# Editing a nanobody against a nuclear transport factor 2 family protein

The target was a bacterial nuclear transport factor 2 family protein.

Target sequence: MTKAKQFETAWRQLCRGDFTLLEEITDPSFQAKSQGIIVDLEAYKGIIKALTESIIIGPFRVIYEADEFLCVHRYSKFRNAEIFDASITAVSYKDQKIITQESRREELDYDPSEGQDWNWGDYE

Starting nanobody (numbered sequentially, not by an antibody scheme): EVQLVESGGGLVKPGGSLRLSCAASGRTDNKIFDAWFRQAPGKEREFVSAIAQDGSTVYADSVKGRFTISRDNAKNSLYLQMNSLRAEDTAVYYCAARMLRGGDGRGGLRYYWGQGTLVTVSS

Modelled complex:
Amino acid sequence: MTKAKQFETAWRQLCRGDFTLLEEITDPSFQAKSQGIIVDLEAYKGIIKALTESIIIGPFRVIYEADEFLCVHRYSKFRNAEIFDASITAVSYKDQKIITQESRREELDYDPSEGQDWNWGDYE
Amino acid sequence: EVQLVESGGGLVKPGGSLRLSCAASGRTDNKIFDAWFRQAPGKEREFVSAIAQDGSTVYADSVKGRFTISRDNAKNSLYLQMNSLRAEDTAVYYCAARMLRGGDGRGGLRYYWGQGTLVTVSS
Repeated sequence: MTKAKQFETAWRQLCRGDFTLLEEITDPSFQAKSQGIIVDLEAYKGIIKALTESIIIGPFRVIYEADEFLCVHRYSKFRNAEIFDASITAVSYKDQKIITQESRREELDYDPSEGQDWNWGDYE
Repeated sequence: EVQLVESGGGLVKPGGSLRLSCAASGRTDNKIFDAWFRQAPGKEREFVSAIAQDGSTVYADSVKGRFTISRDNAKNSLYLQMNSLRAEDTAVYYCAARMLRGGDGRGGLRYYWGQGTLVTVSS
């Protein structure tokens, strides 16, 4: 299983409240940075789970994958609104475990599923 | 637009307690969670605790067991009970709401911040 597949699988399991894979692949000293904020692993798990009650997590796309680094792109949509986001997440590894991630998010003024061979229902 | 106002900060000795309050006014629909963050001088703003719409709570490891988040929806208020305070808890504490801006979907998901309240833990 590639790092990208592992990361996406762990994220989708976390959204369903299963933290097992995420905890297996992530160092306990993990920190995530986003929007000028730092969170630890426990906060990360709770925050992502809370967001998924309001947000559909769409497709992941690998930008770059290497031995100690992963960069993925993701689309997301609010469940009850026509609001769409894209994000890029850079993930750093040490000793085969995630130690940090940093992300940036862009608010989109279009539905990224339009004209594509996927739709938001595929990810509900 | 939502406005958040923190209160309850002050000077306290190690081992002491403080209770922070955050009053929200204005538009609060489309809120995903309420949270507390803190920022010590020269450091990045760090997560302290959050409470989701369903009432579930989350705590940073550094405060788990010592701090308790709670919310009174009728008063549009968020609280942080801080016990067993330590010198490293010294920071400006910020109330935050994670919510969707605007009714038409433009502006997307955002954090909204209060002005902060200073907590100093010192002998």

All structures and outcomes here were computed rather than measured.

Step 1. Y111->M was predicted to be unfavorable for binding relative to the parent sequence, meaning the best design so far. In the binder's CDR3, Y111 had rested against target I37. Methionine found no stable partner, and binder R98 lost its hydrogen bond to target Q35. The flat ring probably covered I37 better than a flexible chain could.

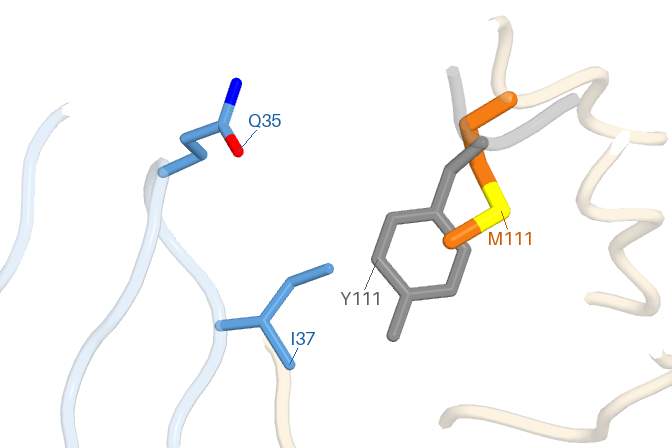
Y111->M near target Q35 and I37, with the old side chain gray, the new one orange and target residues blue. Dashes in these pictures mark polar contacts in a single prediction; the description keeps to bonds found in a majority of the models.

Step 2. The binder bearing G102->T was expected to stick to the target about as well as the parent sequence. Unlike the CDR3 glycine, threonine reached target I83, and binder L109 also met target L51. The added contact brought no clear benefit, and the edit was not kept.

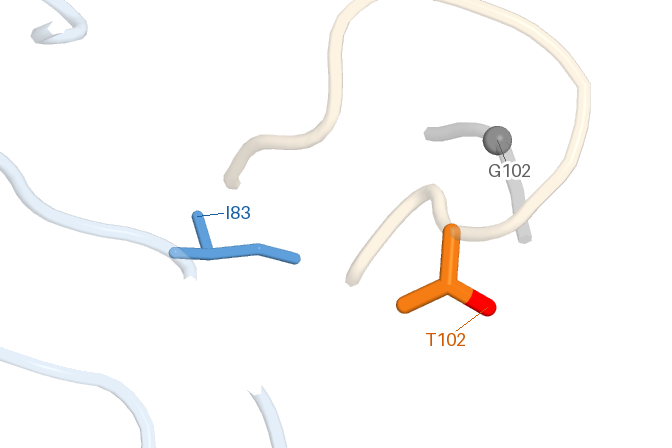
G102->T beside target I83.

Step 3. With R110->H, predicted binding held steady. This CDR3 arginine had only grazed target R105 and E107, and histidine grazed R105 alone, so little seemed to depend on the side chain. Arginine stayed.

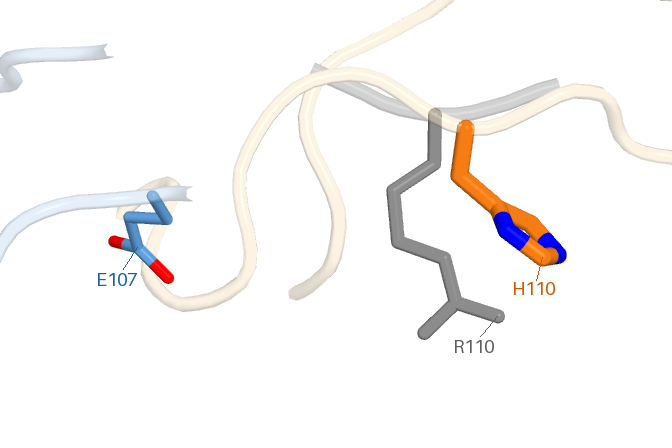
R110->H beside target E107.

Step 4. Against the parent sequence, Y59->Q + L109->I + Y111->K lowered the computed affinity. Position 59 in CDR2 remained marginal. I109 kept target F78 and added I83, but lost the backbone hydrogen bond to target R105, while K111 gave up target I37. Binder R98 lost target Q35, and the CDR1 contacts shifted. The loss at I37 recalled step 1, though no single edit could be blamed.

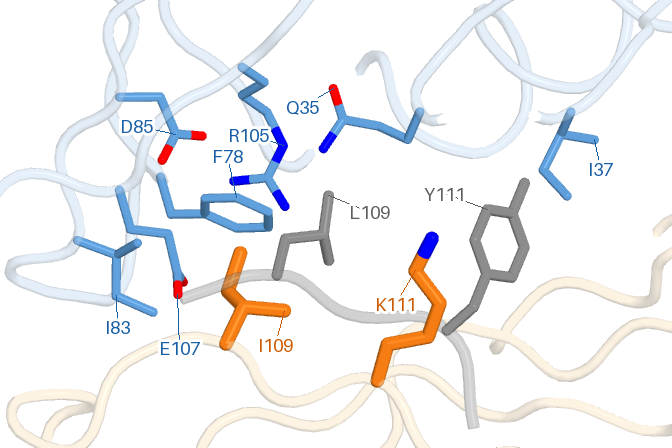
L109->I + Y111->K among target Q35, I37, F78, I83 and R105.

Step 5. The I32->S + L100->F + Y111->W variant was predicted to bind far worse. Binder I32 had touched target L51 and S54, L100 had touched target F78 and I83, and Y111 had covered target I37. With all three hydrophobic contacts altered, the binder could not be placed reliably, leaving no new contacts to interpret.

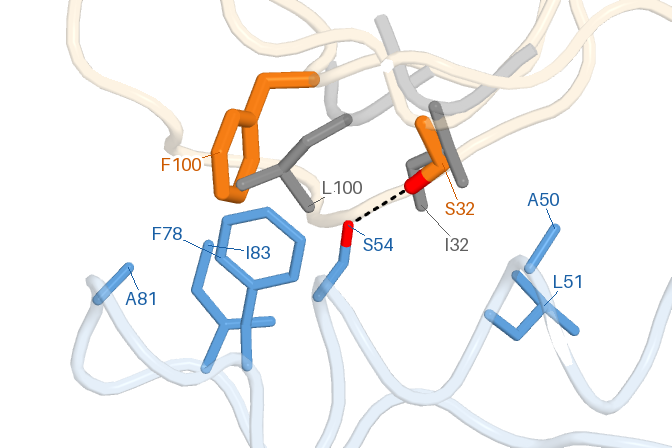
I32->S + L100->F among target L51, S54, F78 and I83.

Step 6. I32->Y loosened the binder's modelled hold on the target. In CDR1, tyrosine retained isoleucine's contacts with target L51 and S54 and added F78. Binder L109 gained target L51, but R98 lost its bond to target Q35. The bulkier ring may have disturbed the surrounding fit despite touching more residues.

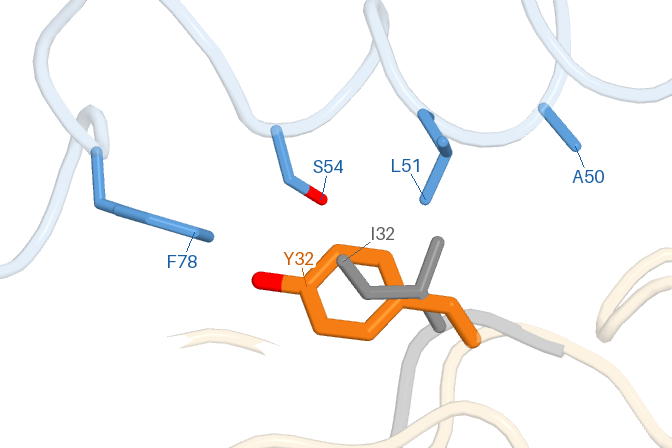
I32->Y beside target A50, L51, S54 and F78.

Step 7. R110->G was neutral for predicted binding. The faint contacts with target R105 and E107 vanished, while binder R101 reached target I83 and binder L109 reached target L51. As in step 3, the arginine appeared dispensable, but the parent sequence stood.

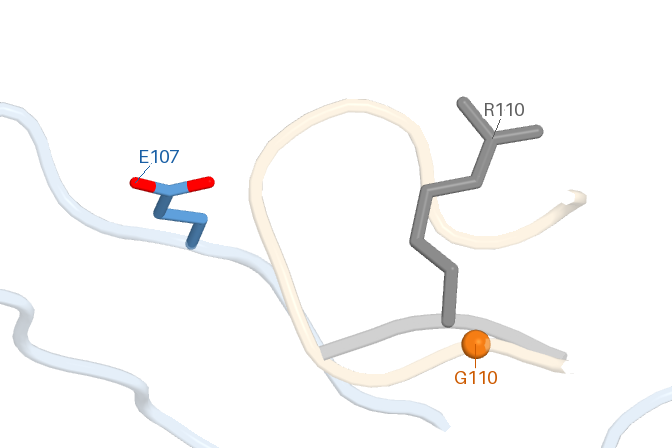
R110->G beside target E107.

Step 8. The binder bearing V58->I was predicted to stick better than the parent sequence. Both residues, in CDR2, lay against A43 and G46 on a target helix. Such small residues leave a shallow surface, which isoleucine's extra carbon plausibly filled more snugly without needing a new partner. The edit was carried forward.

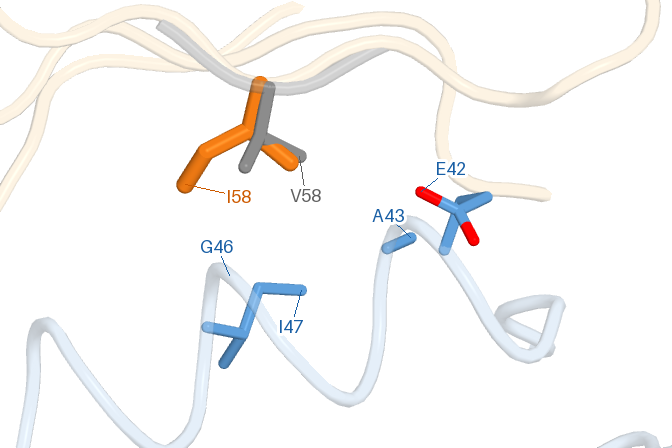
V58->I beside target E42, A43, G46 and I47.

Step 9. With Y111->W, computed binding worsened. Tryptophan still touched target I37, but binder R45 no longer did, and hydrogen bonds from binder R98 and G107 to target Q35 and E107, respectively, disappeared. An aromatic ring alone seemed insufficient here; tyrosine's size and shape probably mattered too.

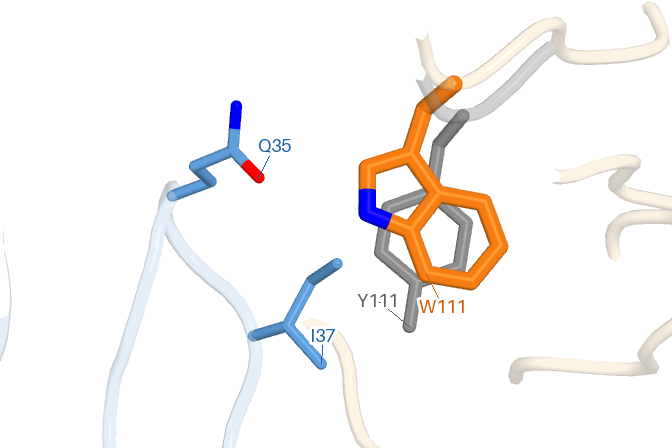
Y111->W beside target Q35 and I37.

Step 10. G107->M kept the expected affinity at the level of the parent sequence. This CDR3 position exchanged a backbone hydrogen bond to target E107 for nonpolar contact with target I83, and binder I32 lost target S54. Gains and losses may have cancelled, and glycine stayed.

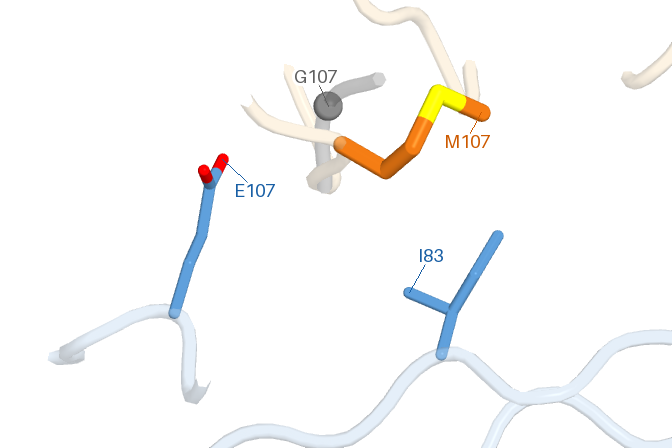
G107->M beside target I83 and E107.

Step 11. The L100->V variant was judged about equivalent in predicted binding. The shorter CDR3 side chain kept target F78 but lost I83, and binder G108 lost its backbone bond to target E107. Binder L109 gained target L51 and I55, perhaps compensating. Leucine was retained.

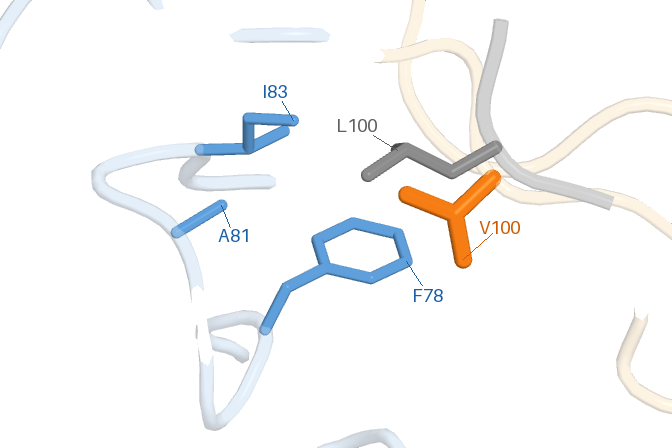
L100->V beside target F78, A81 and I83.

Step 12. N30->G left the modelled hold neither tighter nor looser. The CDR1 asparagine had only brushed target N80, and glycine made no lasting contact. Binder I32 lost target S54 and binder R98 lost target Q35 without evident cost, so that hydrogen bond alone was unlikely to explain the earlier setbacks. The edit was set aside.

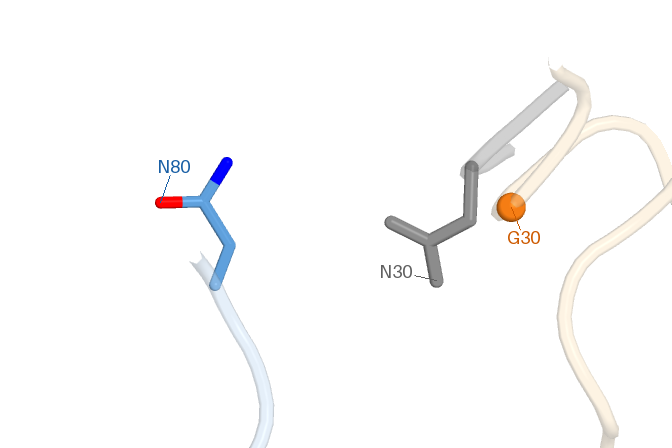
N30->G beside target N80.

Step 13. A52->T was predicted to be favorable for binding. Both alanine and threonine at this CDR2 position merely skimmed target A50, while binder R45 lost target I37 and binder R98 lost target Q35. The contacts did not explain the gain. T52 joined I58 in the parent sequence.

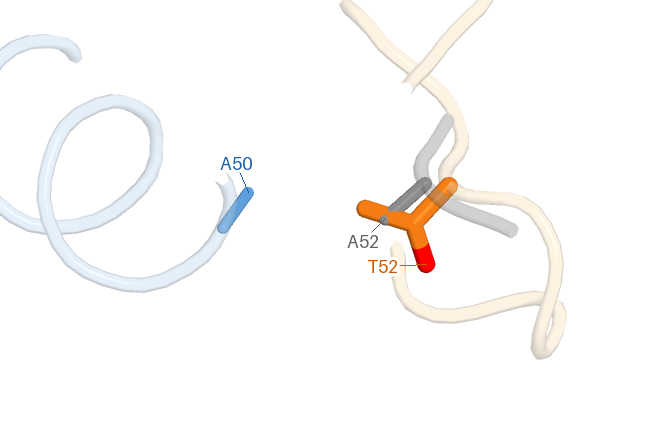
A52->T beside target A50.

Step 14. The binder bearing G107->R was expected to stick about as well as the parent sequence. Arginine preserved the backbone bond to target E107, added a salt bridge to it, and hydrogen-bonded to the backbone of target E82. Binder R98 regained target Q35, while binder G108 lost target E107. The cost of stripping water from charged groups may have offset the gains, and the parent sequence was unchanged.

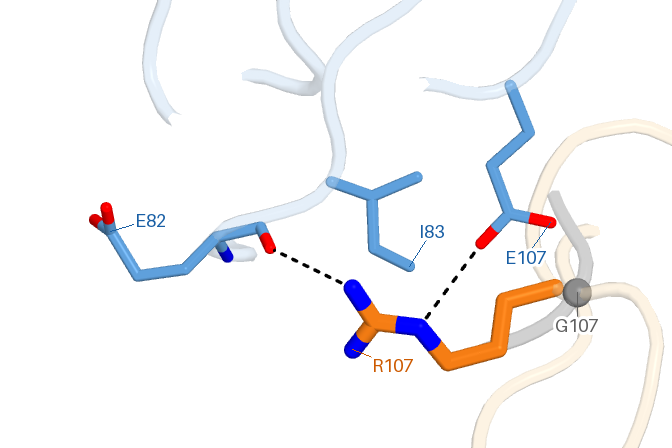
G107->R beside target E82, I83 and E107.

Step 15. With I58->T, predicted binding worsened greatly. Isoleucine had by now been touching target A43, G46 and I47, whereas threonine missed I47. Threonine resembles valine in shape but carries a hydroxyl, which probably suited this nonpolar surface poorly. Together with step 8, this suggested a need for hydrophobic bulk.

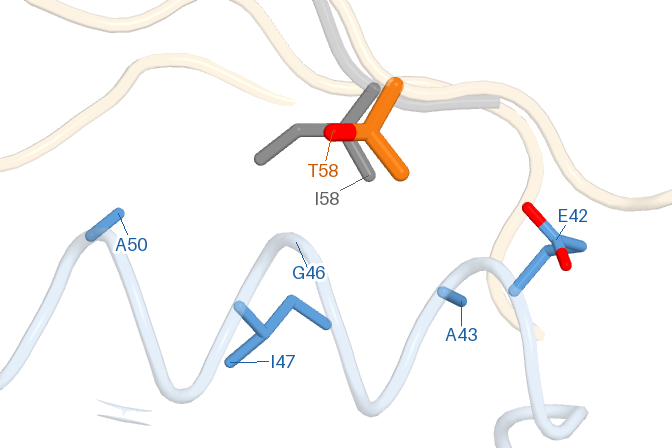
I58->T beside target A43, G46 and I47.

Step 16. Against the parent sequence, N30->G + G102->T + G107->R raised the computed affinity. Position 30 stayed out of contact, and T102 met target A81. R107 traded glycine's bond to target E107 for a hydrogen bond to the target E82 backbone and contact with I83. Binder R98 and L109 gained target Q35 and L51, respectively, while binder I32, L100 and G108 shed contacts. Each edit had been neutral alone, though two were tried on earlier parent sequences, so none could take the credit. All three were carried forward.

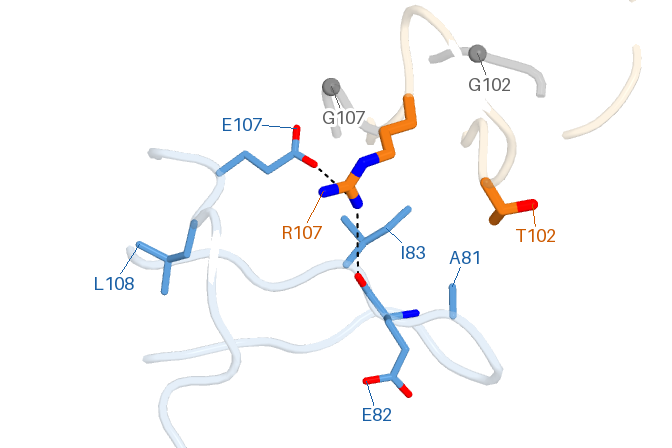
G102->T + G107->R among target A81, E82, I83 and E107.

Step 17. The T52->A + D104->R + R107->G variant was predicted to bind worse. A52 lost the light touch on target A50, and CDR3 position 104 made no stable contact with either charge. G107 lost the bond to target E82 and only brushed I83 and E107, while binder T102 left target A81. Undoing two accepted edits was a plausible cause, but the three effects could not be separated.

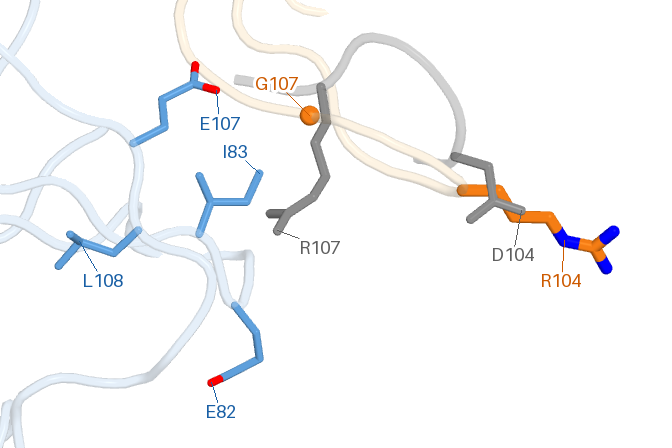
D104->R + R107->G among target E82, I83, E107 and L108.

Step 18. I32->V + I58->F + L100->K loosened the modelled hold. V32 added target A50 to L51, F58 added target I47 to G46, and K100 still touched target F78. Binder R107 gained a backbone bond to target E107, but binder T102 lost target A81, and binder L109 lost target L51 and R105. A charge beside F78 or a ring at 58 might have unseated CDR3; neither was tested alone.

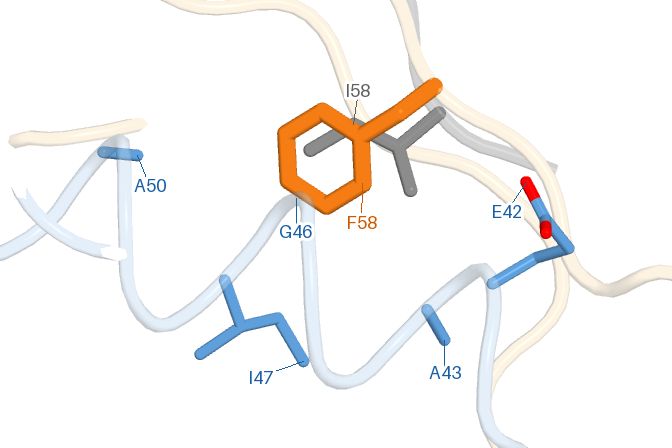
I58->F beside target A43, G46 and I47.

The best design came from step 16 and carried N30->G + A52->T + V58->I + G102->T + G107->R. It was predicted to bind far better than the starting nanobody, with a confidently modelled interface.

Final sequence: EVQLVESGGGLVKPGGSLRLSCAASGRTDGKIFDAWFRQAPGKEREFVSAITQDGSTIYADSVKGRFTISRDNAKNSLYLQMNSLRAEDTAVYYCAARMLRTGDGRRGLRYYWGQGTLVTVSS

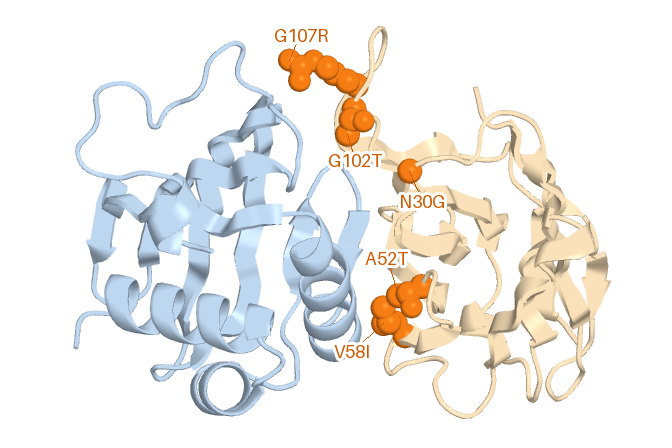
The final complex, with the target pale blue, the binder pale orange and side chains that differ from the start as orange spheres.

The predictions favored a largely hydrophobic interface with polar support. Binder F37, Y111 and W113 covered target I37, binder F33 and F47 met target I47, and the backbones of binder R45 and F47 bonded to that of target I38. Binder E44 and K64 formed salt bridges with target K33 and E42, while binder I32, L100 and L109 covered the target's L51 and F78 patch.

Among the edited positions, the predictions favored isoleucine at 58, tyrosine at 111, threonine at 52 and isoleucine over tyrosine at 32. G30, T102 and R107 helped as a group, with the latter two reaching target A81 to I83. Position 110 tolerated change, and 100 accepted valine. The choices to avoid were polar threonine at 58, methionine or tryptophan at 111, and the tested combinations that altered several hydrophobic contacts at once.